Side-chain changes in a minibinder against glutamyl-tRNA amidotransferase

The surface covered by the binder is a largely helical face of glutamyl-tRNA amidotransferase from Silvanigrellaceae, where nonpolar side chains lie among polar and charged ones. The target sequence may represent a single domain of the protein. Nothing here is measured in a laboratory: structures and outcomes alike are computed.

Target sequence: MTTIRETLTSDLKQALKNHDKELTGVLRMLISAIQYGQTAAKPIAELDAVLSYRKQLLDALEMFPKESEKYTQTENELKLVEKYVPRAPTEQELFEIIRNKISQTPPQEKINIGSIMKEIKQLYPTCDGKAVMTLIQKEVSLNK

Starting binder, 78 residues: SEEDKKKLLQQANKLFEKLEEKVDKMFKKMEKKAKKAGKKGKNPKAKKRKKKAKRKLKRARIAMFFIFKEMIRLILDQ

Computed backbone of the complex, before any changes:
């Protein structure tokens, strides 16, 4: 199983060979973020370090004027970072997880919406939490 | 040298960690104080102050993030 750090390191070697300065810079930043997270007082998983870096870019985009150079630079960096973020789940993939969890719940027990959300976030860390919660609540109400 | 770059990167990472912890502690302290004030009166001014404080801390975290990025870039370029 190839780790995110191994993938980034391999891509960094290729980016250096290709003289791709922008990608090289982004890859070095992501590797540094992972190393920082692993040596912190509370170590975090490699994916969580990448997602934290991505979130900081998204937060910055909310603050920079859309016409500014900083916005454009941050947007371009975000595009490169997203290549290393797991894809969002399809609606069908979400339905399968939700329906399986509902079917596994005995009829006399209340469906645990929080546990369904927790499992989906574990499998798809990049999912839209609001959209997924809405979908869970809808499916739970239909299968009462 | 490469060894010096590795040492500087390690020092930069440690400094950033300490700064993030400090900012996180300040945020939790401000949230605690805002909770006390808001609980007593459900005062719109207290709610507005809490929202302002959250925005200031978010800006501080973004500023720290970009300072950290610039530090890493300078170390890697030199």
């Amino acid at each position: 199983m190839t780790t995110i750090r191994e993938t980034l390191t391999s891509d960094l070697k290729q980016a250096l060979k290709n003289h791709d300065k922008e990608l090289t810079g982004v890859l070095r930043m992501l590797i540094s973020a992972i190393q920082y997270g692993q040596t912190a007082a509370k170590p975090i998983a490699e994916l969580d370090a990448v997602l934290s870096y991505r979130k900081q870019l998204l937060d910055a985009l909310e603050m920079f004027p859309k016409e500014s150079e900083k916005y454009t630079q941050t947007e371009n960096e975000l595009k490169l970072v997203e290549k290393y973020v797991p894809r969002a789940p399809t609606e069908q993939e979400l339905f399968e997880i939700i329906r399986n969890k509902i079917s596994q719940t005995p009829p006399q027990e209340k469906i645990n919406i929080g546990s369904i959300m927790k499992e989906i976030k574990q499998l798809y860390p990049t999912c839209d939490g609001k959209a997924v919660m809405t979908l869970i609540q809808k499916e739970v109400s239909l299968n009462k | 040298s490469e060894e010096d770059k590795k040492k500087l990167l390690q020092q930069a990472n440690k400094l950033f960690e300490k700064l993030e912890e400090k900012v996180d502690k300040m945020f939790k302290k401000m949230e605690k104080k805002a909770k006390k004030a808001g609980k007593k009166g459900k005062n719109p001014k207290a709610k507005k102050r809490k929202k302002k404080a959250k925005r200031k801390l978010k800006r501080a975290r973004i500023a720290m993030f970009f300072i950290f990025k610039e530090m890493i870039r300078l170390i890697l370029d030199q």

All changes are made in the binder. Each mutant is built on and compared with the reference, the best design up to that point.

Mutant 1. Lys69→Phe is a loser for predicted binding. It replaces a flexible, positive side chain in the binder's second helix with an aromatic ring. Neither the starting design nor the mutant can be placed reliably on the target, so contacts cannot explain the difference. The starting design remains the reference.

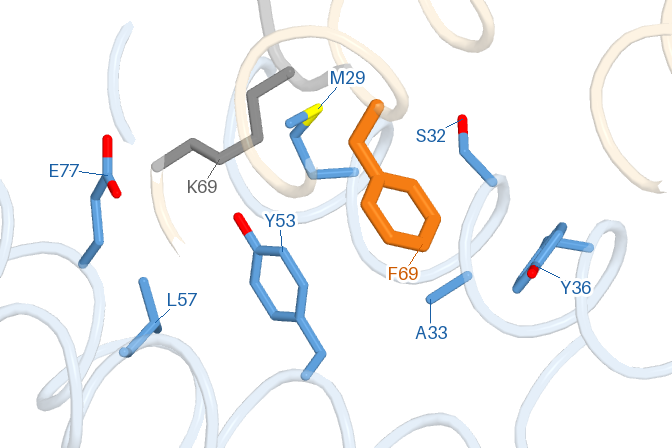
Lys69→Phe near target Met29, Tyr53 and Glu77, with the old side chain in gray, the new one in orange and target residues in blue. Throughout, dashed lines are the polar contacts of just the one model drawn; only those that persist from model to model count as bonds in the text.

Mutant 2. For Ile62→Val/Phe66→Met, the predicted outcome is a gain of affinity. The second helix, previously without a defined position, now settles on the target: Val62 lies against target Asp59, Ala60 and Met63, and Met66 against target Phe64. A shorter branched side chain and a flexible one may fit this patch more easily, although their contributions cannot be separated. This mutant becomes the reference.

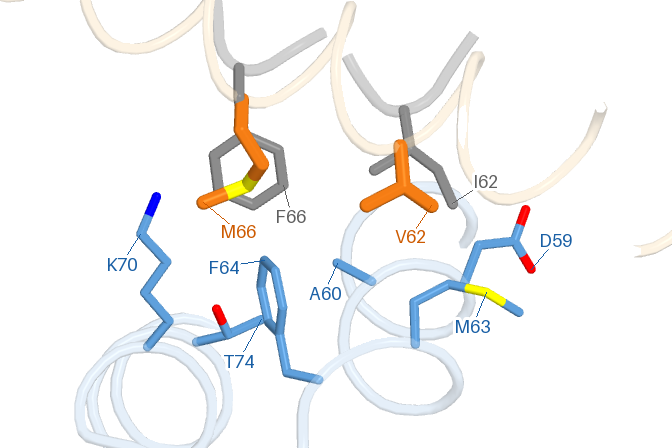
Ile62→Val/Phe66→Met with target Asp59, Ala60, Met63 and Phe64.

Mutant 3. The Lys69→Arg variant is expected to bind more weakly than the reference. Lys69 runs along target Met29 and Tyr53 and forms a salt bridge with target Glu77. Arginine retains the charge, yet the complex loses its defined arrangement. The site may suit lysine's slender chain better than a broad guanidinium group. Lysine is kept.

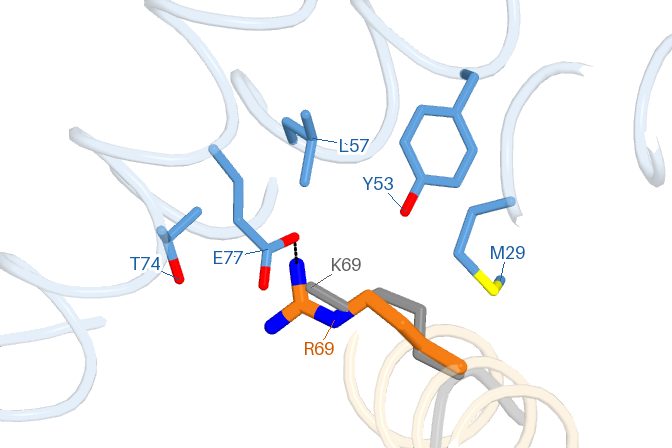
Lys69→Arg with target Met29, Tyr53 and Glu77.

Mutant 4. Lys58→Glu is strongly unfavorable for modelled binding. In the second helix, Lys58 rests on target Asp59 and Met63 and makes salt bridges to target Asp59 and Glu62. Glutamate brings a negative charge to this acidic patch, and repulsion is a likely reason that no reliable placement is found. The change is discarded.

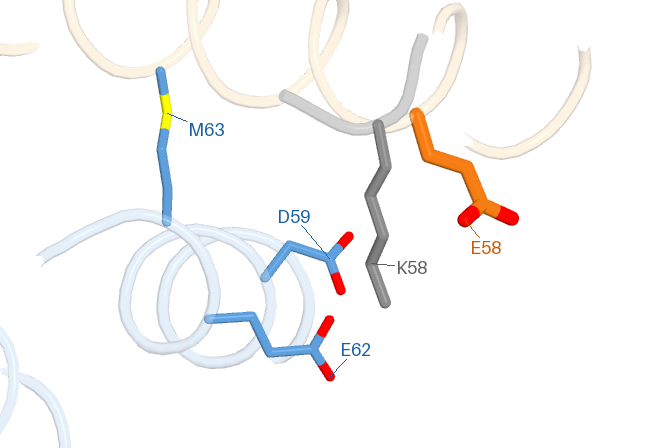
Lys58→Glu with target Asp59, Glu62 and Met63.

Mutant 5. Phe65→Leu loses by a wide margin in predicted binding. The ring of Phe65, also in the second helix, sits against target Tyr53, Gln56 and Leu57. With leucine, the binder's position becomes uncertain. Since leucine is also hydrophobic, the size and flat shape of the ring probably matter. The reference is unchanged.

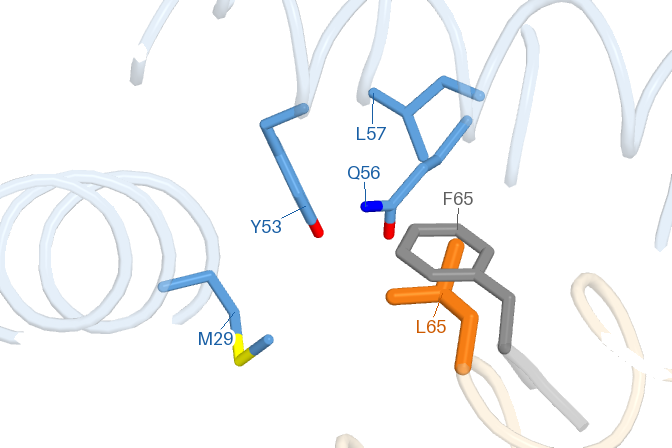
Phe65→Leu with target Met29, Tyr53, Gln56 and Leu57.

Mutant 6. With Leu9→Ile/Arg59→Lys, the prediction is a gain of affinity. Leu9, in the first helix, has no persistent target contact, whereas Ile9 just grazes target Ser32. In the second helix, Lys59 lies on target Met63 as arginine did. Binder Phe16 also comes to rest on target Gln56, which suggests that the first helix seats better, but neither change can be credited alone. Both enter the reference.

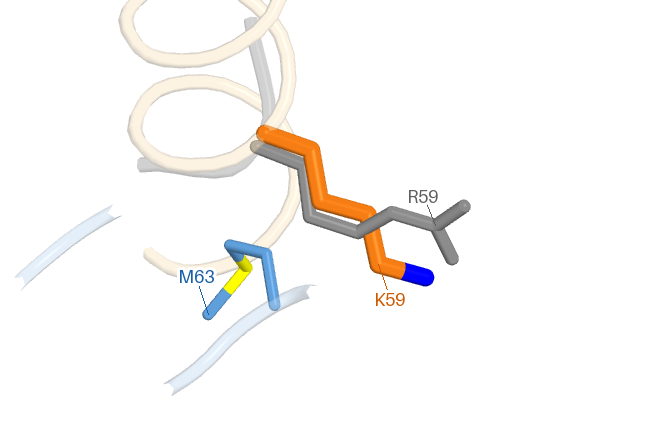
Arg59→Lys with target Met63.

Mutant 7. Binding of the Lys58→Arg/Phe65→Met variant is computed to be far weaker than that of the reference. Lys58 pairs with target Asp59 and Glu62, and Phe65 covers target Tyr53, Gln56 and Leu57; the mutant has no dependable placement. Arginine preserves the charge, so in light of mutant 5 the missing ring is the likelier cause, though a cost from arginine is not excluded. Neither change is kept.

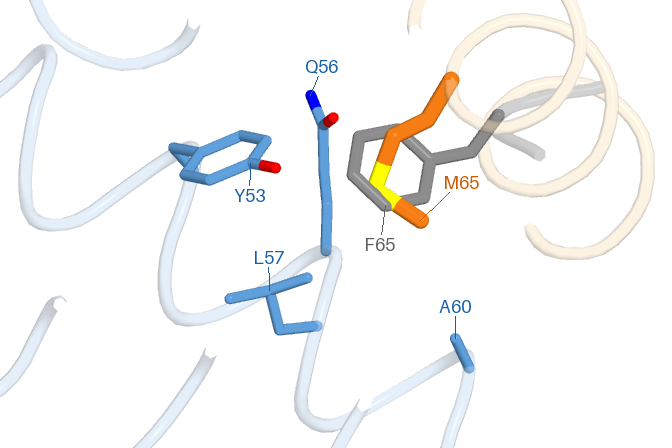
Phe65→Met with target Tyr53, Gln56, Leu57 and Ala60.

Mutant 8. Phe16→Ala/Glu17→Ile has a strongly unfavorable predicted effect. Both positions are in the first helix. Ala16 no longer reaches target Gln56 as phenylalanine did. Ile17 still touches target Tyr36 but cannot make glutamate's hydrogen bond to it. Either the lost packing or the lost polar contact could account for the decline, and the reference stands.

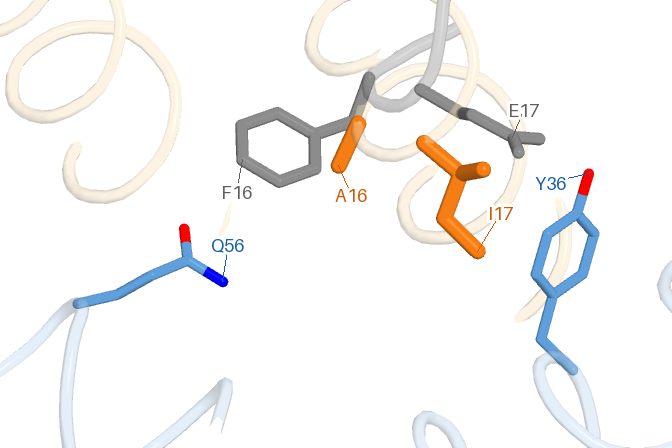
Phe16→Ala/Glu17→Ile with target Tyr36 and Gln56.

Mutant 9. Glu3→Ala is neutral for predicted binding. The position lies near the start of the first helix, and neither side chain makes a lasting contact with the target. Binder Gln10 gains packing against target Tyr36, without evident benefit. The change is not carried forward.

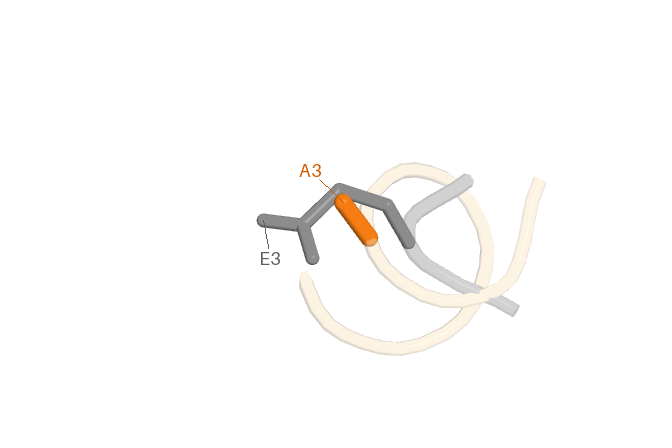
Glu3→Ala, with no target residue near enough to be drawn.

Mutant 10. For Asn13→His, the computed outcome is a gain of affinity. Asn13, in the first helix, hydrogen bonds to target Ser32 and lies against target Tyr36. Histidine preserves these interactions, adds a hydrogen bond to the Ser32 backbone and extends the packing to target Ala33. Its ring apparently suits the site by combining polar atoms with a flat packing face. This mutant is the new reference.

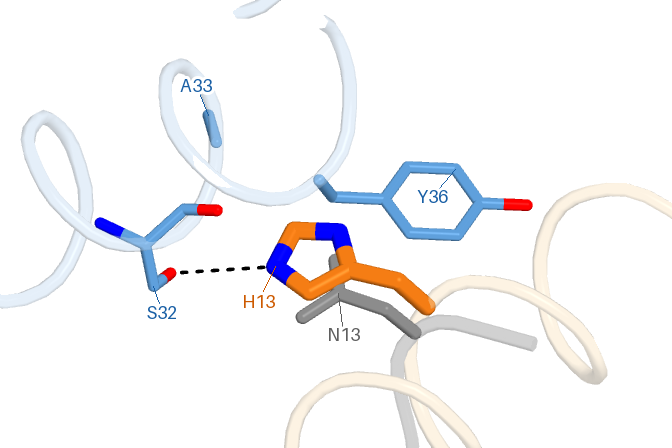
Asn13→His with target Ser32, Ala33 and Tyr36.

Mutant 11. The Val62→Leu/Phe65→Asn variant is predicted to bind much more weakly than the reference. Val62 nestles among target Asp59, Ala60, Met63 and Phe64, next to the contact of Phe65 with target Tyr53, Gln56 and Leu57. The mutant cannot be docked with confidence. A small polar amide is probably a poor substitute for the ring, and the longer leucine may add to the cost. Both changes are dropped.

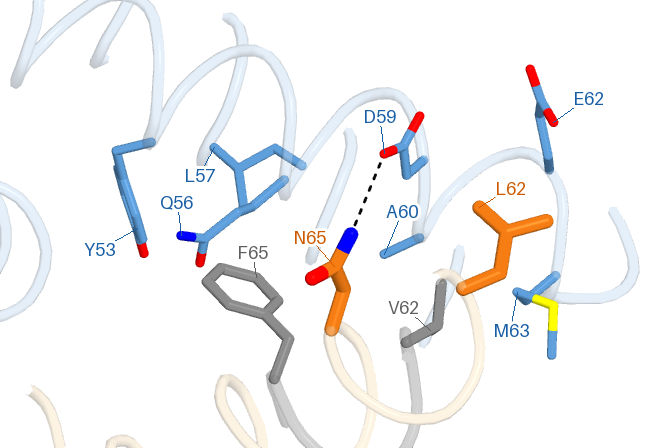
Val62→Leu/Phe65→Asn with target Tyr53, Gln56, Leu57, Asp59, Ala60 and Met63.

Mutant 12. Glu17→Ile/Val62→Leu is highly unfavorable for modelled binding. Ile17 again touches target Tyr36 without the hydrogen bond. Leu62 retains target Ala60, Met63 and Phe64 but loses Asp59. Elsewhere, binder His13 loses its bond to the target Ser32 backbone, and binder Lys58 its packing on target Asp59. Leucine may displace the helix slightly, but neither change is tested alone. The reference is retained.

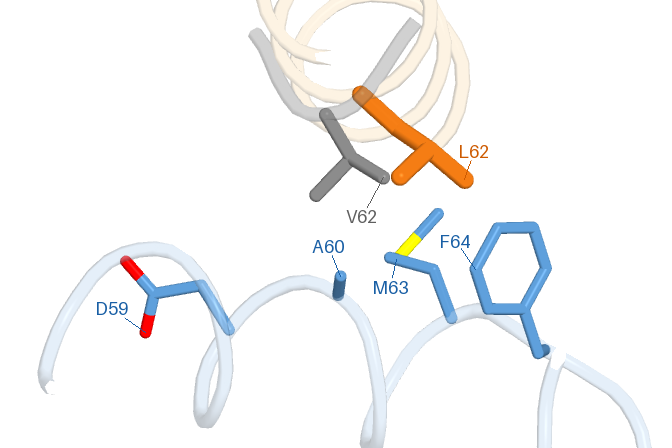
Val62→Leu with target Asp59, Ala60, Met63 and Phe64.

Mutant 13. Phe68→Leu/Lys69→Tyr is a heavy loser for predicted binding. In the second helix, Phe68 brushes target Met29, whereas Leu68 has no stable contact. Tyr69 lies on target Met29 and Glu77, but it trades the Glu77 salt bridge for a hydrogen bond and no longer touches target Tyr53. Binder His13 also loses its backbone hydrogen bond, and binder Val62 its contact with target Phe64. The lost charge pair may contribute, along with a poorer overall fit. Neither change is adopted.

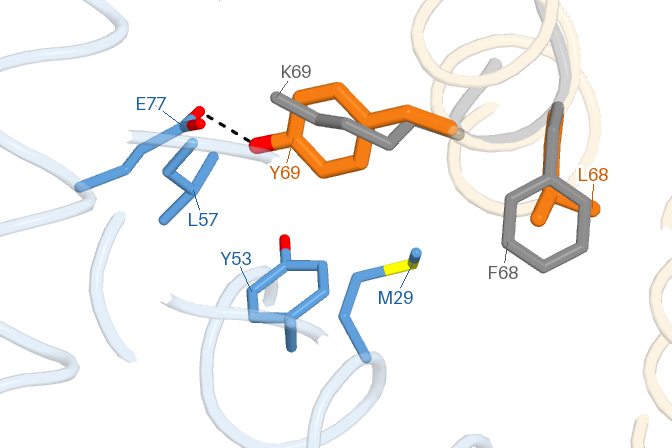
Phe68→Leu/Lys69→Tyr with target Met29, Tyr53, Leu57 and Glu77.

Mutant 14. For Phe65→His/Leu76→Lys, the predicted outcome is a large loss of affinity. In the reference, Phe65 covers target Tyr53, Gln56 and Leu57, and Leu76, near the end of the second helix, leans on target Arg28. The mutant has no well-defined position. Histidine is smaller and more polar than phenylalanine, and lysine brings a positive charge toward Arg28, so either could be responsible. The reference stays.

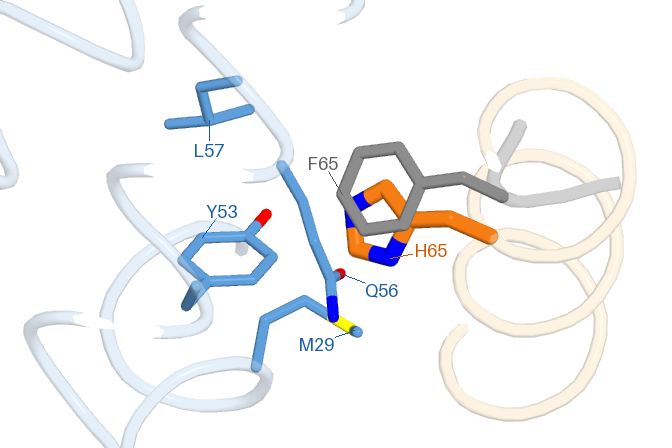
Phe65→His with target Met29, Tyr53, Gln56 and Leu57.

Mutant 15. Binding of the His13→Gln variant is expected to be far weaker than that of the reference. Glutamine still hydrogen bonds to target Ser32 and touches target Tyr36, but it lacks the backbone bond and the Ala33 packing. The binder also loses the Glu17 hydrogen bond to target Tyr36, the Val62 contact with target Phe64 and the Lys69 contact with target Tyr53. Both amides tried here fall short of histidine, suggesting that its ring helps seat the whole binder. Histidine is kept.

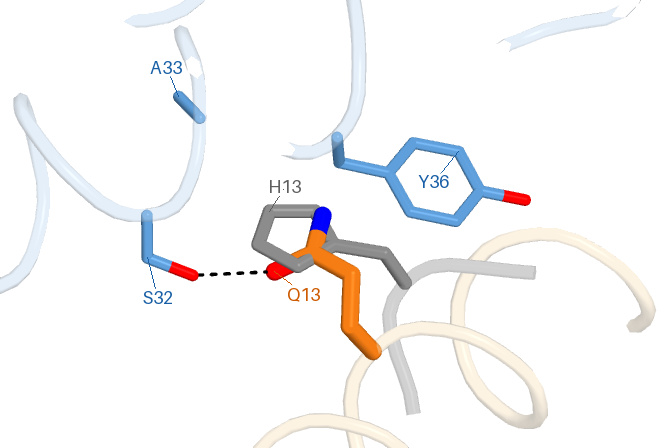
His13→Gln with target Ser32, Ala33 and Tyr36.

Mutant 16. Val62→Glu/Leu76→Lys is very unfavorable for computed binding. Glutamate puts a charge where valine packs on target Ala60, Met63 and Phe64, beside the acidic Asp59. Lysine replaces the leucine that contacts target Arg28. No credible placement results; like charges may repel at either site. Both changes are discarded.

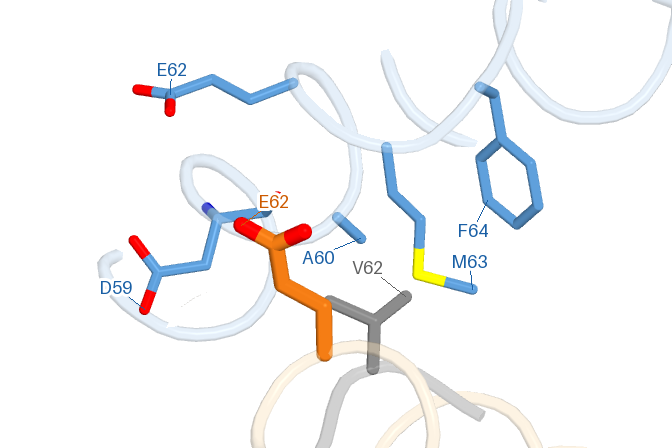
Val62→Glu with target Asp59, Ala60, Glu62, Met63 and Phe64.

Mutant 17. Glu17→Asp/Arg55→Met is neutral for predicted binding. Aspartate maintains the hydrogen bond and packing with target Tyr36, and Met55, in the second helix, lies on target Met63 as arginine did. Binder His13 loses its backbone hydrogen bond, and binder Lys58 its packing on target Asp59 and salt bridge to target Glu62, at no apparent net cost. The tolerance of aspartate fits a preference for a hydrogen-bonding group at position 17. The reference is unchanged.

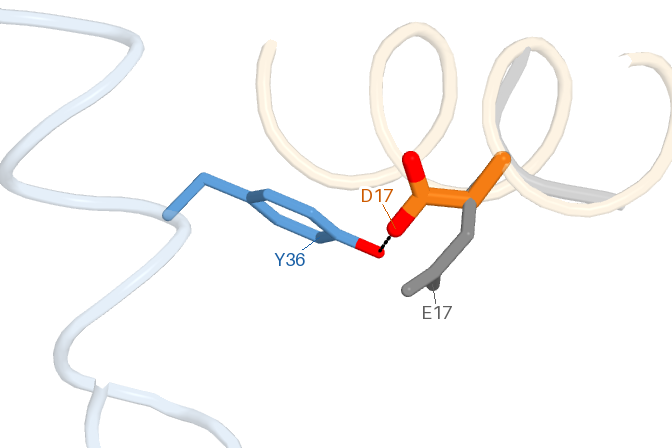
Glu17→Asp with target Tyr36.

Mutant 18. With Gln10→His/Leu76→Tyr, the prediction is a gain of affinity. Gln10, in the first helix, touches target Tyr36 and hydrogen bonds to target Thr39; histidine packs against both without that bond. Tyr76 takes over leucine's contact with target Arg28. Rings can stack against tyrosine and arginine, which may help, but the contacts do not clearly explain the gain. Indeed, binder His13 loses its backbone hydrogen bond and binder Lys69 its contact with target Tyr53. The two changes enter the reference together.

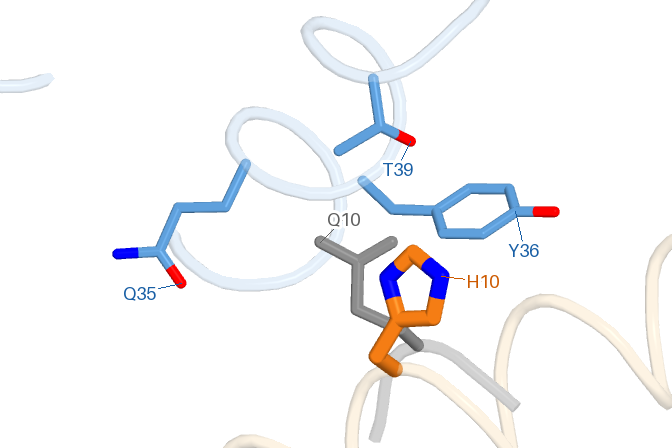
Gln10→His with target Gln35, Tyr36 and Thr39.

Mutant 19. The Lys58→Phe variant is predicted to bind about as well as the reference. Phenylalanine gives up the salt bridge to target Glu62 but lies across target Asp59, Glu62 and Met63, and binder Lys69 regains target Tyr53. Packing seems able to replace the charge pair, so the loss in mutant 4 more likely reflects the added negative charge than the missing positive one. Lysine is retained.

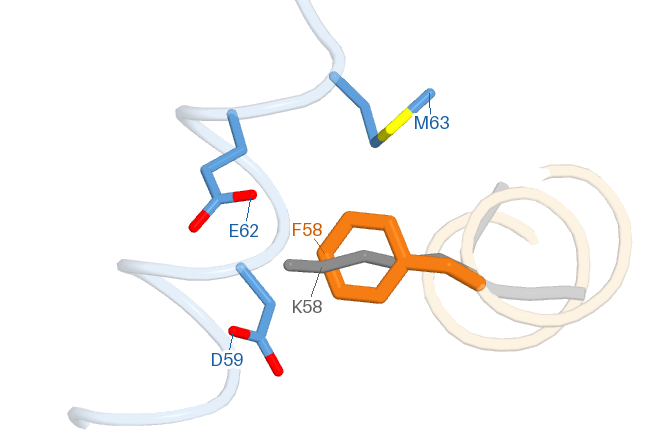
Lys58→Phe with target Asp59, Glu62 and Met63.

The best design overall is mutant 18, which carries Leu9→Ile/Gln10→His/Asn13→His/Arg59→Lys/Ile62→Val/Phe66→Met/Leu76→Tyr. It has a confidently modelled interface and is predicted to bind far better than the starting design.

Final binder: SEEDKKKLIHQAHKLFEKLEEKVDKMFKKMEKKAKKAGKKGKNPKAKKRKKKAKRKLKKARVAMFMIFKEMIRLIYDQ

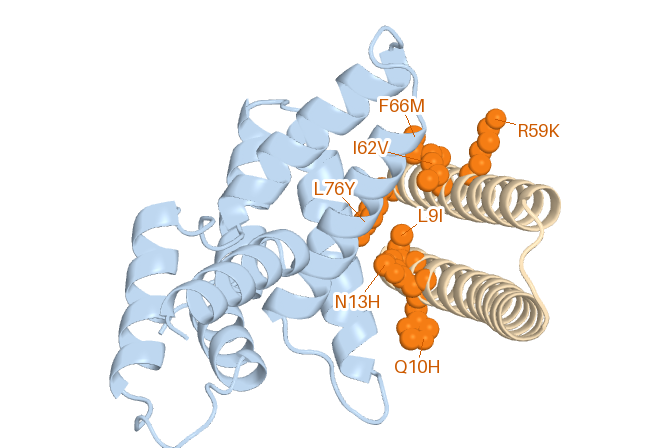
The final complex, with the target in pale blue, the binder in pale orange and side chains that differ from the start as orange spheres.

On the binder's second helix, the predictions favor phenylalanine at position 65, against target Tyr53, Gln56 and Leu57; every mutant that replaces it fares far worse. Beside it, they favor the compact Val62 together with Met66 on the patch formed by target Ala60, Met63 and Phe64. Lysine is preferred at position 69, opposite target Glu77, while position 58 accepts lysine or phenylalanine over target Asp59, Glu62 and Met63. Binder Phe68 and Ile72 cover target Met29.

On the first helix, the predictions favor histidine at position 13, against target Ser32, Ala33 and Tyr36. Evidence from paired changes also supports Phe16 on target Gln56, an acidic hydrogen-bond partner for target Tyr36 at position 17, and the combination of His10 near target Tyr36 and Thr39 with Tyr76 on target Arg28.

The predictions disfavor glutamate at binder position 58, smaller or more polar residues at 65, amides at 13, and arginine or aromatic residues at 69. Leucine or glutamate at 62, isoleucine at 17 and lysine at 76 also appear best avoided, although each is seen only alongside another change.